The target is a nitrogen regulatory protein from Eubacteriales, or possibly one domain of it.

Target sequence: MSTIVKREMIFDNIKVESRDKREAIRIISHLCSRHNAAYELRLIDAFRKRELLDSTGFGGGIAMPHARIRGLCDPVFAVVRFAWPVEWEAIDGEPVDLAVVAITPAEPEKNKHLPTLAMLARKLMNDEFVYNLKHCTDKNQLYDYMLREMR

Starting binder sequence: MRTPEEEQALAEKNLKEMEERLKKIPPDGFISIMKELFEAMMADGVPAEELGAFAEKFVAIAKKR

Predicted starting complex, target first:
Amino acid sequence: MSTIVKREMIFDNIKVESRDKREAIRIISHLCSRHNAAYELRLIDAFRKRELLDSTGFGGGIAMPHARIRGLCDPVFAVVRFAWPVEWEAIDGEPVDLAVVAITPAEPEKNKHLPTLAMLARKLMNDEFVYNLKHCTDKNQLYDYMLREMR
Amino acid sequence: MRTPEEEQALAEKNLKEMEERLKKIPPDGFISIMKELFEAMMADGVPAEELGAFAEKFVAIAKKR
Repeated sequence: MSTIVKREMIFDNIKVESRDKREAIRIISHLCSRHNAAYELRLIDAFRKRELLDSTGFGGGIAMPHARIRGLCDPVFAVVRFAWPVEWEAIDGEPVDLAVVAITPAEPEKNKHLPTLAMLARKLMNDEFVYNLKHCTDKNQLYDYMLREMR
Repeated sequence: MRTPEEEQALAEKNLKEMEERLKKIPPDGFISIMKELFEAMMADGVPAEELGAFAEKFVAIAKKR
């Protein structure tokens, strides 16, 4: 069984003091790096480069920060629920309270970037999926839901 | 039932129509993420009907500005 959803990549009640996406991206990178400072810097760079093209906030209080990383074997998902809304310059002008993060292998021969984005896009367009992510009572319920839905 | 070529052509038409409609909704800088996600789904073989529904949802979201 392929398990791309990991309990340690589920984050709840995350405080972004400035309510700004640049700080949020730094915090997300820190969380996803799991104490690897060199990897954290690579994640910051990759997420910022994507965000510079245009916002990854695509409405309904959701952002989908995503990045390509060399040397990664499998895609990594993270879910981040913010303690309060973060400004993301989203397409509907609404602040973001939920980030669904994708980190994918950069190597073209691994062919994992586009299928990962496609799967996330389909899930995030499902209003029930988004509702359930936002309304899980705690981190454990959130993890169980993500594990079930992303199989 | 559509052939693979007909499916691809319908998906490309849906993409072009989405892009044209999004350009009419300022600011038009959001086209990049919409196109990126649409193209990822096309490459993954998502049926044209679902791609069309995706396009309609994104246009509706963008109009809320």

All structures and binding outcomes described here are computed predictions, with no experimental measurement behind them.

The first step models I33K together with L37M, and the pair appears to impair binding severely. In the starting binder, both positions lie on helix 2. I33 rests against target T56 and makes a backbone hydrogen bond to target D54, while L37 meets target M64 and A121. The variant cannot be placed reliably on the target, so its contacts are unknown. Burying a lysine charge in place of a hydrocarbon is a plausible cost, but the two mutations cannot be judged separately. The starting design remains the incumbent, the best so far and the basis for the next step.

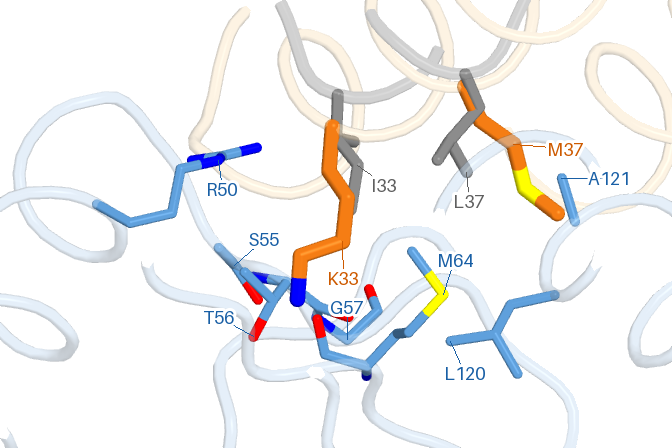
I33K and L37M overlaid on the earlier pose near target T56, M64 and A121, with old side chains gray, new ones orange and target residues blue. Each close-up shows one of several predicted models, with close polar atoms joined by dashes; the description keeps to bonds found in a majority of the models.

The variant carrying S32H and K57M is predicted to bind far worse and is set aside. Binder S32, on helix 2, sits against target D54 and hydrogen-bonds to it through the backbone. Binder K57, on helix 3, forms a salt bridge with target D127 and both touches target M125 and hydrogen-bonds to its backbone. No dependable pose emerges for the variant. Histidine may crowd the space serine occupies, and methionine cannot supply lysine's polar bonds, so either could contribute.

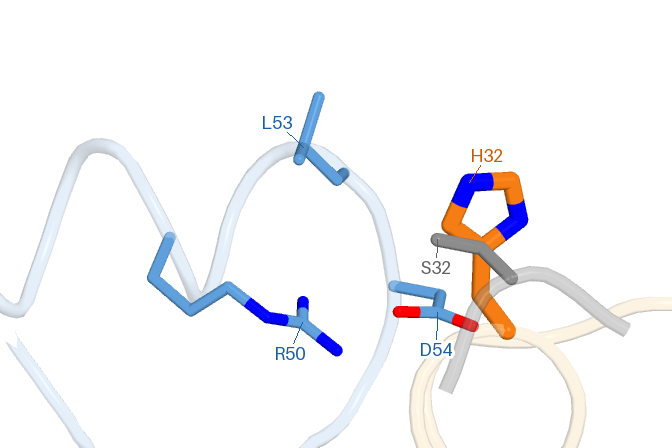
S32H overlaid on the earlier pose, beside target R50, L53 and D54.

The modeling suggests that F54R greatly loosens binding relative to the incumbent, which stays. The binder's phenylalanine projects from helix 3 onto target M125, a typical pairing of an aromatic ring with a polarizable, sulfur-containing side chain. With arginine there is no well-defined complex, probably because this nonpolar contact offers little compensation for stripping water from a charge.

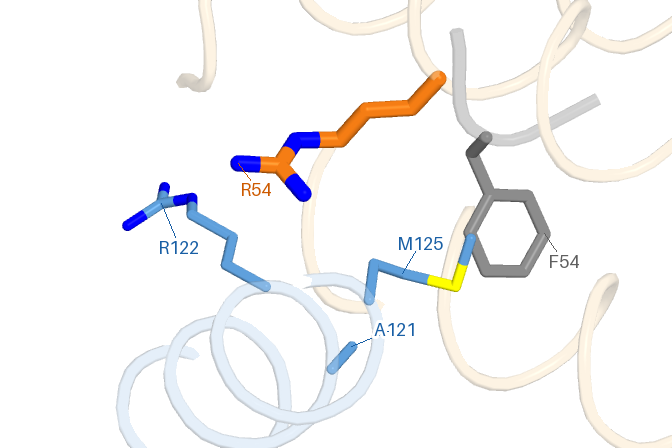
F54R with target A121, R122 and M125.

Given E36S, predicted binding drops steeply, and the mutation is discarded. From helix 2, binder E36 makes a salt bridge with target R50, hydrogen-bonds to target H66, and lies against target H66 and L117. The serine variant has no trustworthy placement. Serine is short and neutral, which suggests that this site depends on glutamate's reach, its charge, or both.

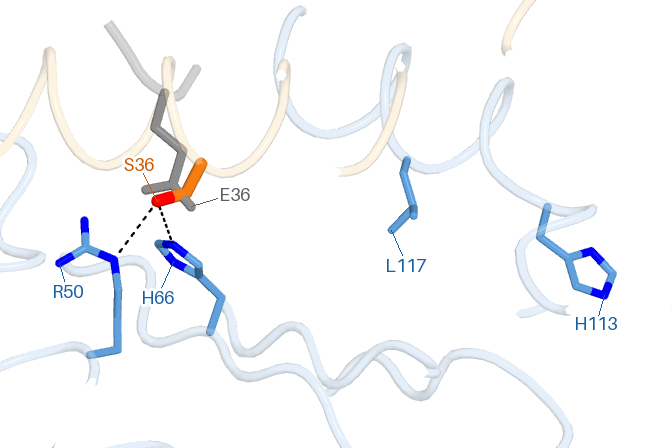
E36S among target R50, H66, H113 and L117.

Under L37V with E50D, interaction with the target is expected to be disfavored, so neither is kept. Binder V37 still touches target A121 but lacks leucine's contact with target M64. On helix 3, binder D50 has no steady partner, whereas E50 forms a salt bridge with target R122. Binder M41 also loses its contact with target A121. Each mutation preserves chemical character while removing a carbon, so insufficient reach is a likely cause, at either position or both.

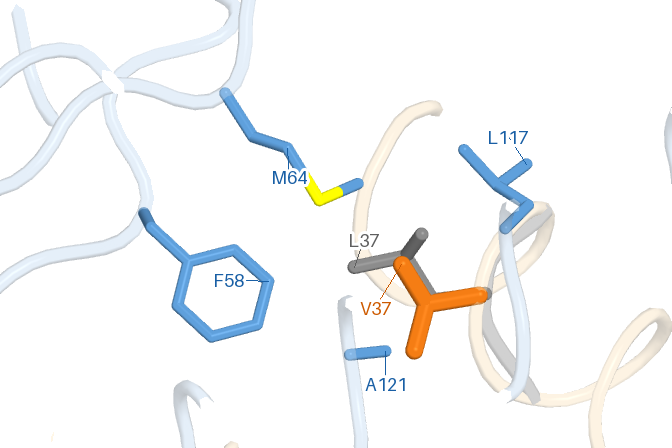
L37V facing target F58, M64, L117 and A121.

Computed affinity following L37W turns out far lower, leaving the incumbent in place. Leucine fits against target M64 and A121, while the tryptophan variant finds no convincing pose. Both residues are hydrophobic, so the likely difficulty is shape: a large, rigid indole may not fit between helix 2 and the target.

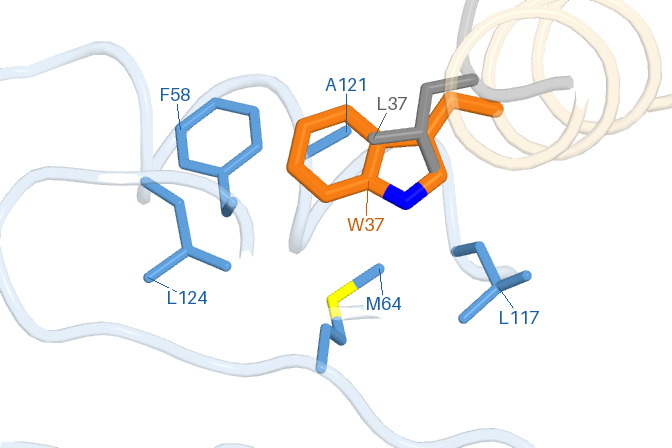
L37W with target F58, M64, L117, A121 and L124.

The next step models F58I in the binder's helix 3, and it appears to leave binding essentially unaffected. Binder F58 contacts target M125 and the target's own F58. Isoleucine keeps only the latter contact, while binder F54 also comes to touch target F58. This redistribution may explain why the ring at binder position 58 seems dispensable. The mutation is not carried forward.

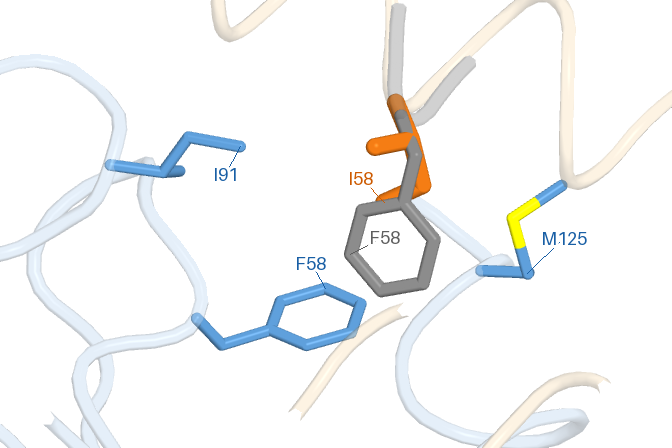
Binder F58I beside target F58, I91 and M125.

The variant combining I33Q and L37M is predicted to bind far worse and is dropped. No reliable model shows what replaces the contacts of binder I33 with target D54 and T56, or of binder L37 with target M64 and A121. Both a charged and a neutral polar residue at position 33 have now fared poorly, consistent with a preference for hydrocarbon there. Both came with L37M, however, which could itself be responsible.

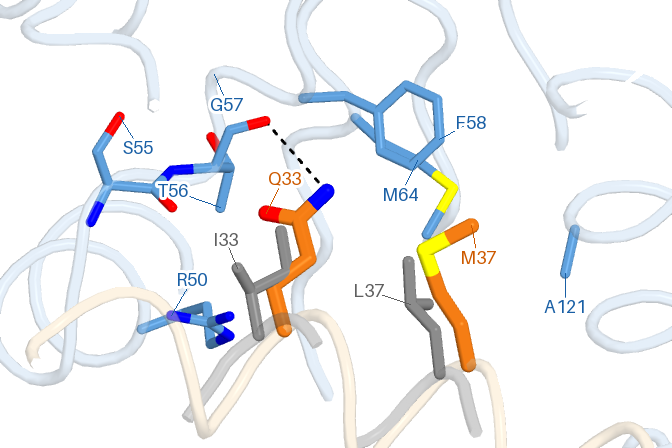
I33Q and L37M near target T56, F58, M64 and A121.

The modeled complex suggests that I33L tightens binding, and this variant becomes the incumbent. Leucine preserves the backbone hydrogen bond to target D54 and the contact with target T56, and also reaches target M64. Binder I31 gains a backbone hydrogen bond to target D54, although binder S32 no longer rests against that residue and binder M34 leaves target I91. Since leucine and isoleucine are isomers, the benefit probably comes from shape, with the branch moved one carbon farther from the backbone.

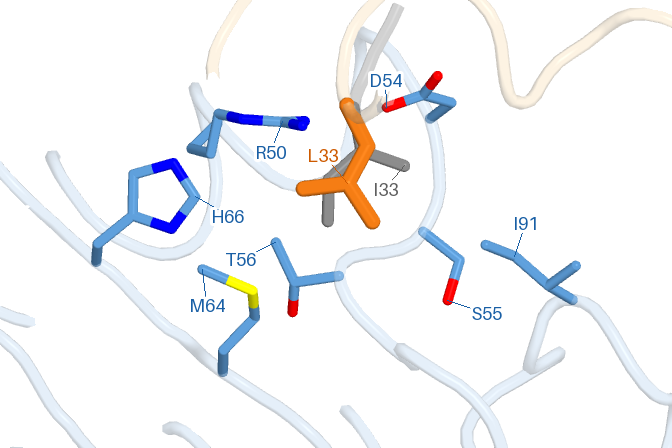
I33L with target D54, T56, M64 and H66.

Given F30R, predicted binding stays about level, and the incumbent is retained. In the loop before helix 2, binder F30 lies on target A90 and I91. Arginine lies against target D54 instead, and binder S32 regains its packing there. A nonpolar contact seems to be exchanged for others of similar worth.

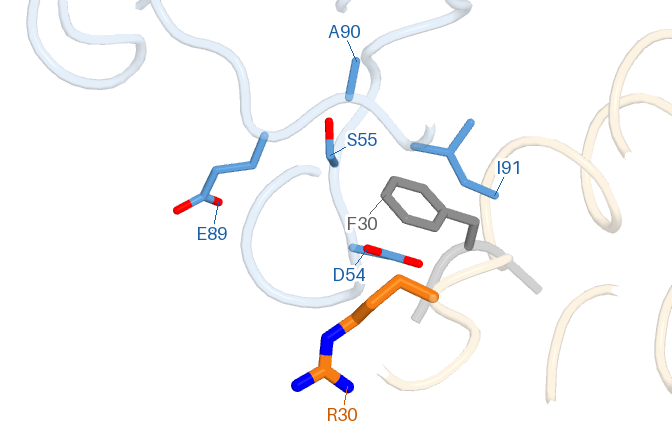
F30R near target D54, E89, A90 and I91.

Under the combination of S32R, L33Y and E36T, interaction is expected to be strongly disfavored, and none of the three is kept. In the incumbent, binder S32 and L33 hold target D54 through backbone hydrogen bonds, L33 meets target T56 and M64, and E36 engages target R50, H66 and L117. The variant's placement is uncertain. Arginine may be repelled by target R50, tyrosine may be too bulky, and threonine cannot form the salt bridge, but their shares of the loss are unresolved.

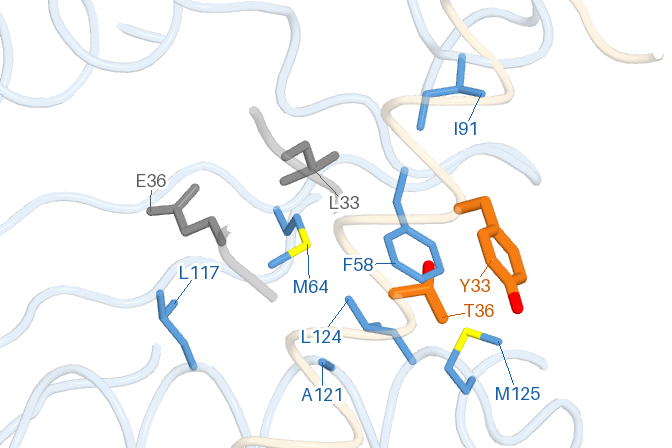
L33Y and E36T overlaid on the earlier pose, with target F58, M64, L117 and A121.

Computed affinity following F58A in the binder turns out higher, and the mutation joins I33L in the incumbent. Before the change, the binder's ring contacts target F58 and I91. Alanine only grazes target I91, but binder M34 now meets both target residues, while binder I31 loses its backbone hydrogen bond to target D54. Removing the ring may let the methionine settle onto this hydrophobic patch. Isoleucine, which made little difference in the starting design, perhaps frees too little space.

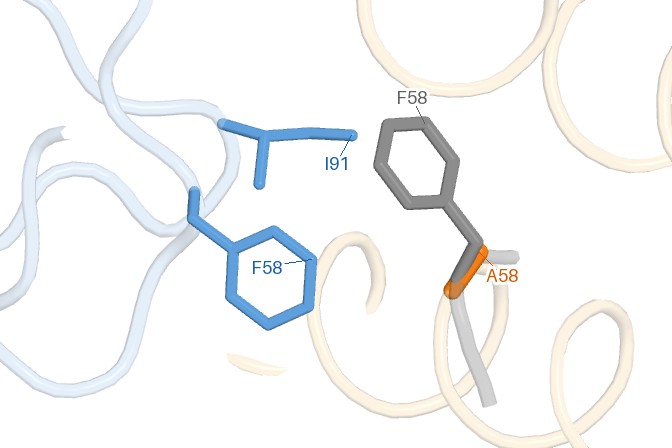
Binder F58A opposite target F58 and I91.

Modeled next are D44M and K57V, which together appear to impair binding severely and are not retained. At the end of helix 2, binder M44 keeps aspartate's contacts with target P115 and A118 and adds target L114. Binder V57 still touches target M125 but lacks lysine's salt bridge with target D127. That lost charge pair is the most visible explanation, and it agrees with the earlier variant containing K57M, although neither step isolates position 57.

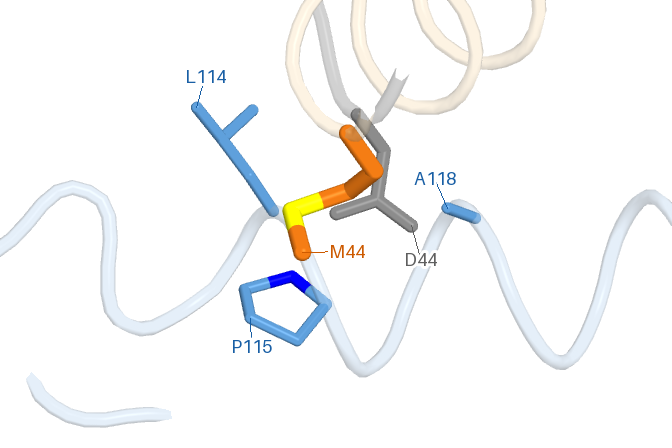
D44M alongside target L114, P115 and A118.

The variant with A43G, F54P and I61L is predicted to bind far worse, so the incumbent stands. Binder A43 only brushes target L114, whereas F54 lies on target F58 and M125, and I61 on target F58, I91 and D92. No credible complex is obtained after the changes. Proline removes an aromatic contact and probably distorts helix 3, since it cannot donate a backbone hydrogen bond. Glycine may also destabilize helix 2, and the effect of leucine cannot be separated from the others.

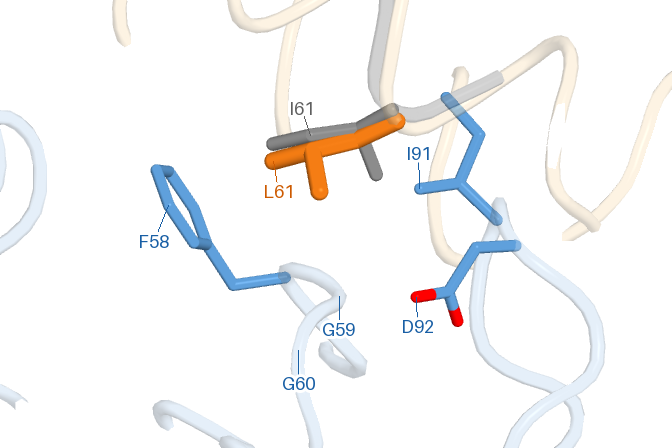
I61L overlaid on the earlier pose, near target F58, G59, I91 and D92.

The modeled complex suggests that D44E does not appreciably change binding, and the incumbent keeps its aspartate. Glutamate retains target P115 and A118 and extends to target L114, just as methionine did. An added contact therefore need not improve the prediction. The comparison also points, indirectly, toward K57V as the costly partner of D44M.

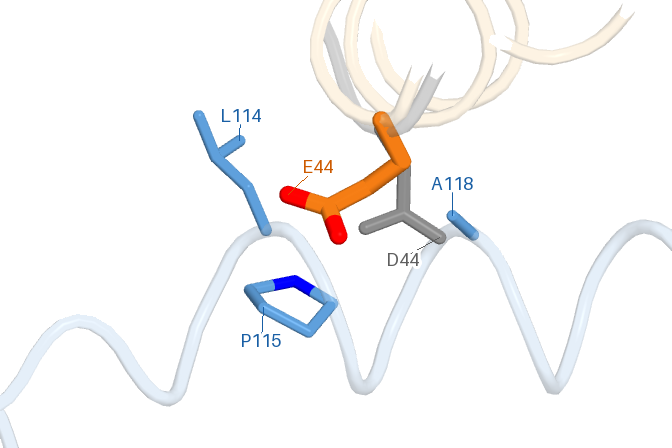
D44E with target L114, P115 and A118.

Given P26F and F30R together, predicted binding rises, and both enter the incumbent. In the binder's loop, P26 has no steady target contact and F30 covers target I91. Afterward F26 takes over I91, while R30 hydrogen-bonds to the backbone of target E89 and A90. Nearby, binder S32 gains a hydrogen bond to target R50, binder L33 reaches target F58, and a backbone hydrogen bond to target D54 passes from binder L33 to I31. F30R alone was neutral in an earlier incumbent, so arginine may help once another residue covers I91, or P26F may supply the gain itself.

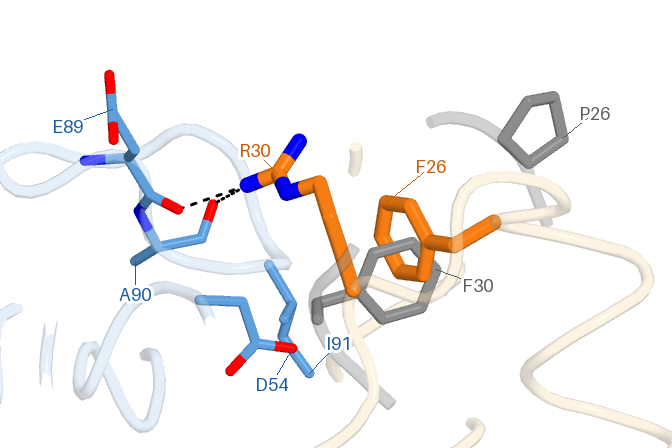
P26F and F30R beside target D54, E89, A90 and I91.

Under A62M, interaction is expected to be disfavored, and alanine stays. Near the end of helix 3, methionine turns a glancing contact with target I91 into a fuller one, and binder K57 gains a hydrogen bond to the backbone of target M125. However, binder I61 loses target F58, and binder R30 loses its bond to the backbone of target E89. The extra bulk may displace neighbors already gathered around I91.

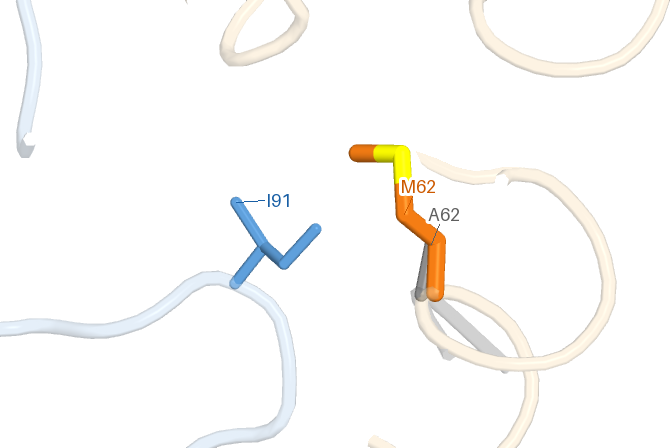
A62M next to target I91.

Computed affinity following N14L, F26V and D44E turns out higher, and all three are adopted. Binder position 14, on helix 1, has no steady target contact before or after. Binder V26 keeps the contact with target I91, and E44 adds target L114 to P115 and A118. Elsewhere, binder R30, L37 and A62 gain contacts with target D54, L117 and I91, respectively, while R30 loses its bond to the backbone of target E89. Since D44E alone was neutral earlier, a smaller loop residue or a steadier helix 1 may be responsible, but the contacts do not settle the matter.

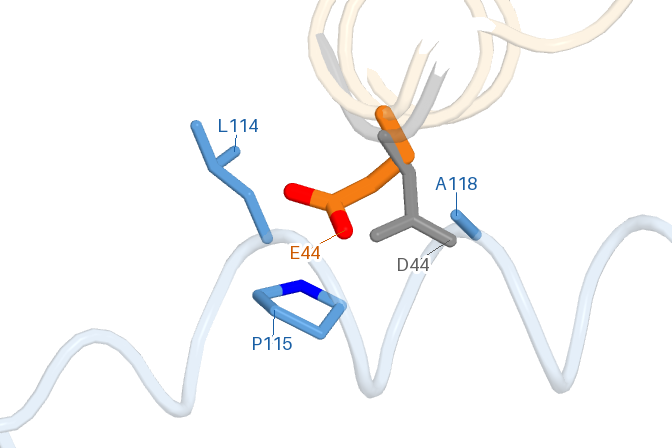
D44E against target L114, P115 and A118.

This variant is the best of the series and is predicted to bind far better than the start, with a confidently modeled interface. It carries N14L, P26V, F30R, I33L, D44E and F58A.

Final binder sequence: MRTPEEEQALAEKLLKEMEERLKKIVPDGRISLMKELFEAMMAEGVPAEELGAFAEKAVAIAKKR

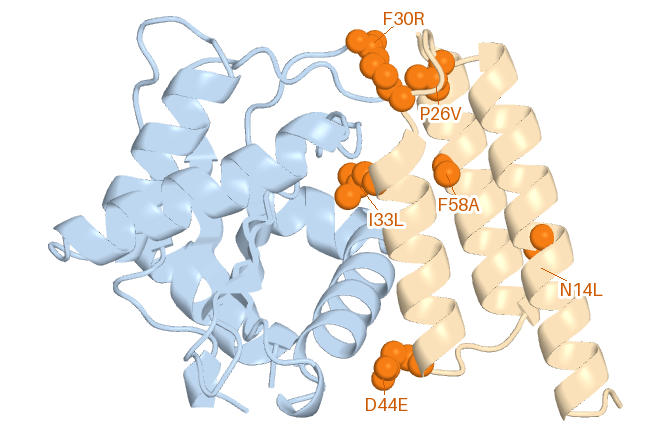
The whole final complex, with the target pale blue, the binder pale orange and side chains that differ from the start as orange spheres.

The predictions favor a binder whose helix 2 presents medium-sized hydrophobic side chains to the target. Leucine is the best residue tried at binder position 33, against target T56 and F58, and at position 37, against target F58, M64, L117 and A121. Binder M34, A40 and M41 extend this surface, and F54 on helix 3 covers target F58 and M125. Around target I91, modest size is favored, with alanine at binder positions 58 and 62 accompanying V26, M34 and I61.

Around this core, the favored designs keep three salt bridges: binder E36 with target R50, binder E50 with target R122, and binder K57 with target D127. Only the first is tested by a lone mutation. The start of helix 2 adds backbone hydrogen bonds to target D54. Binder positions 30 and 44 are more permissive, the former accepting phenylalanine or arginine and the latter either acidic residue.

The predictions argue directly against serine at binder position 36, tryptophan at 37, arginine at 54 and methionine at 62. With less certainty, because the mutations came in combination, they also discourage bulk at 32, polar or aromatic residues at 33, shorter side chains at 37 and 50, loss of the charge at 57, and helix-breaking residues within the binding helices.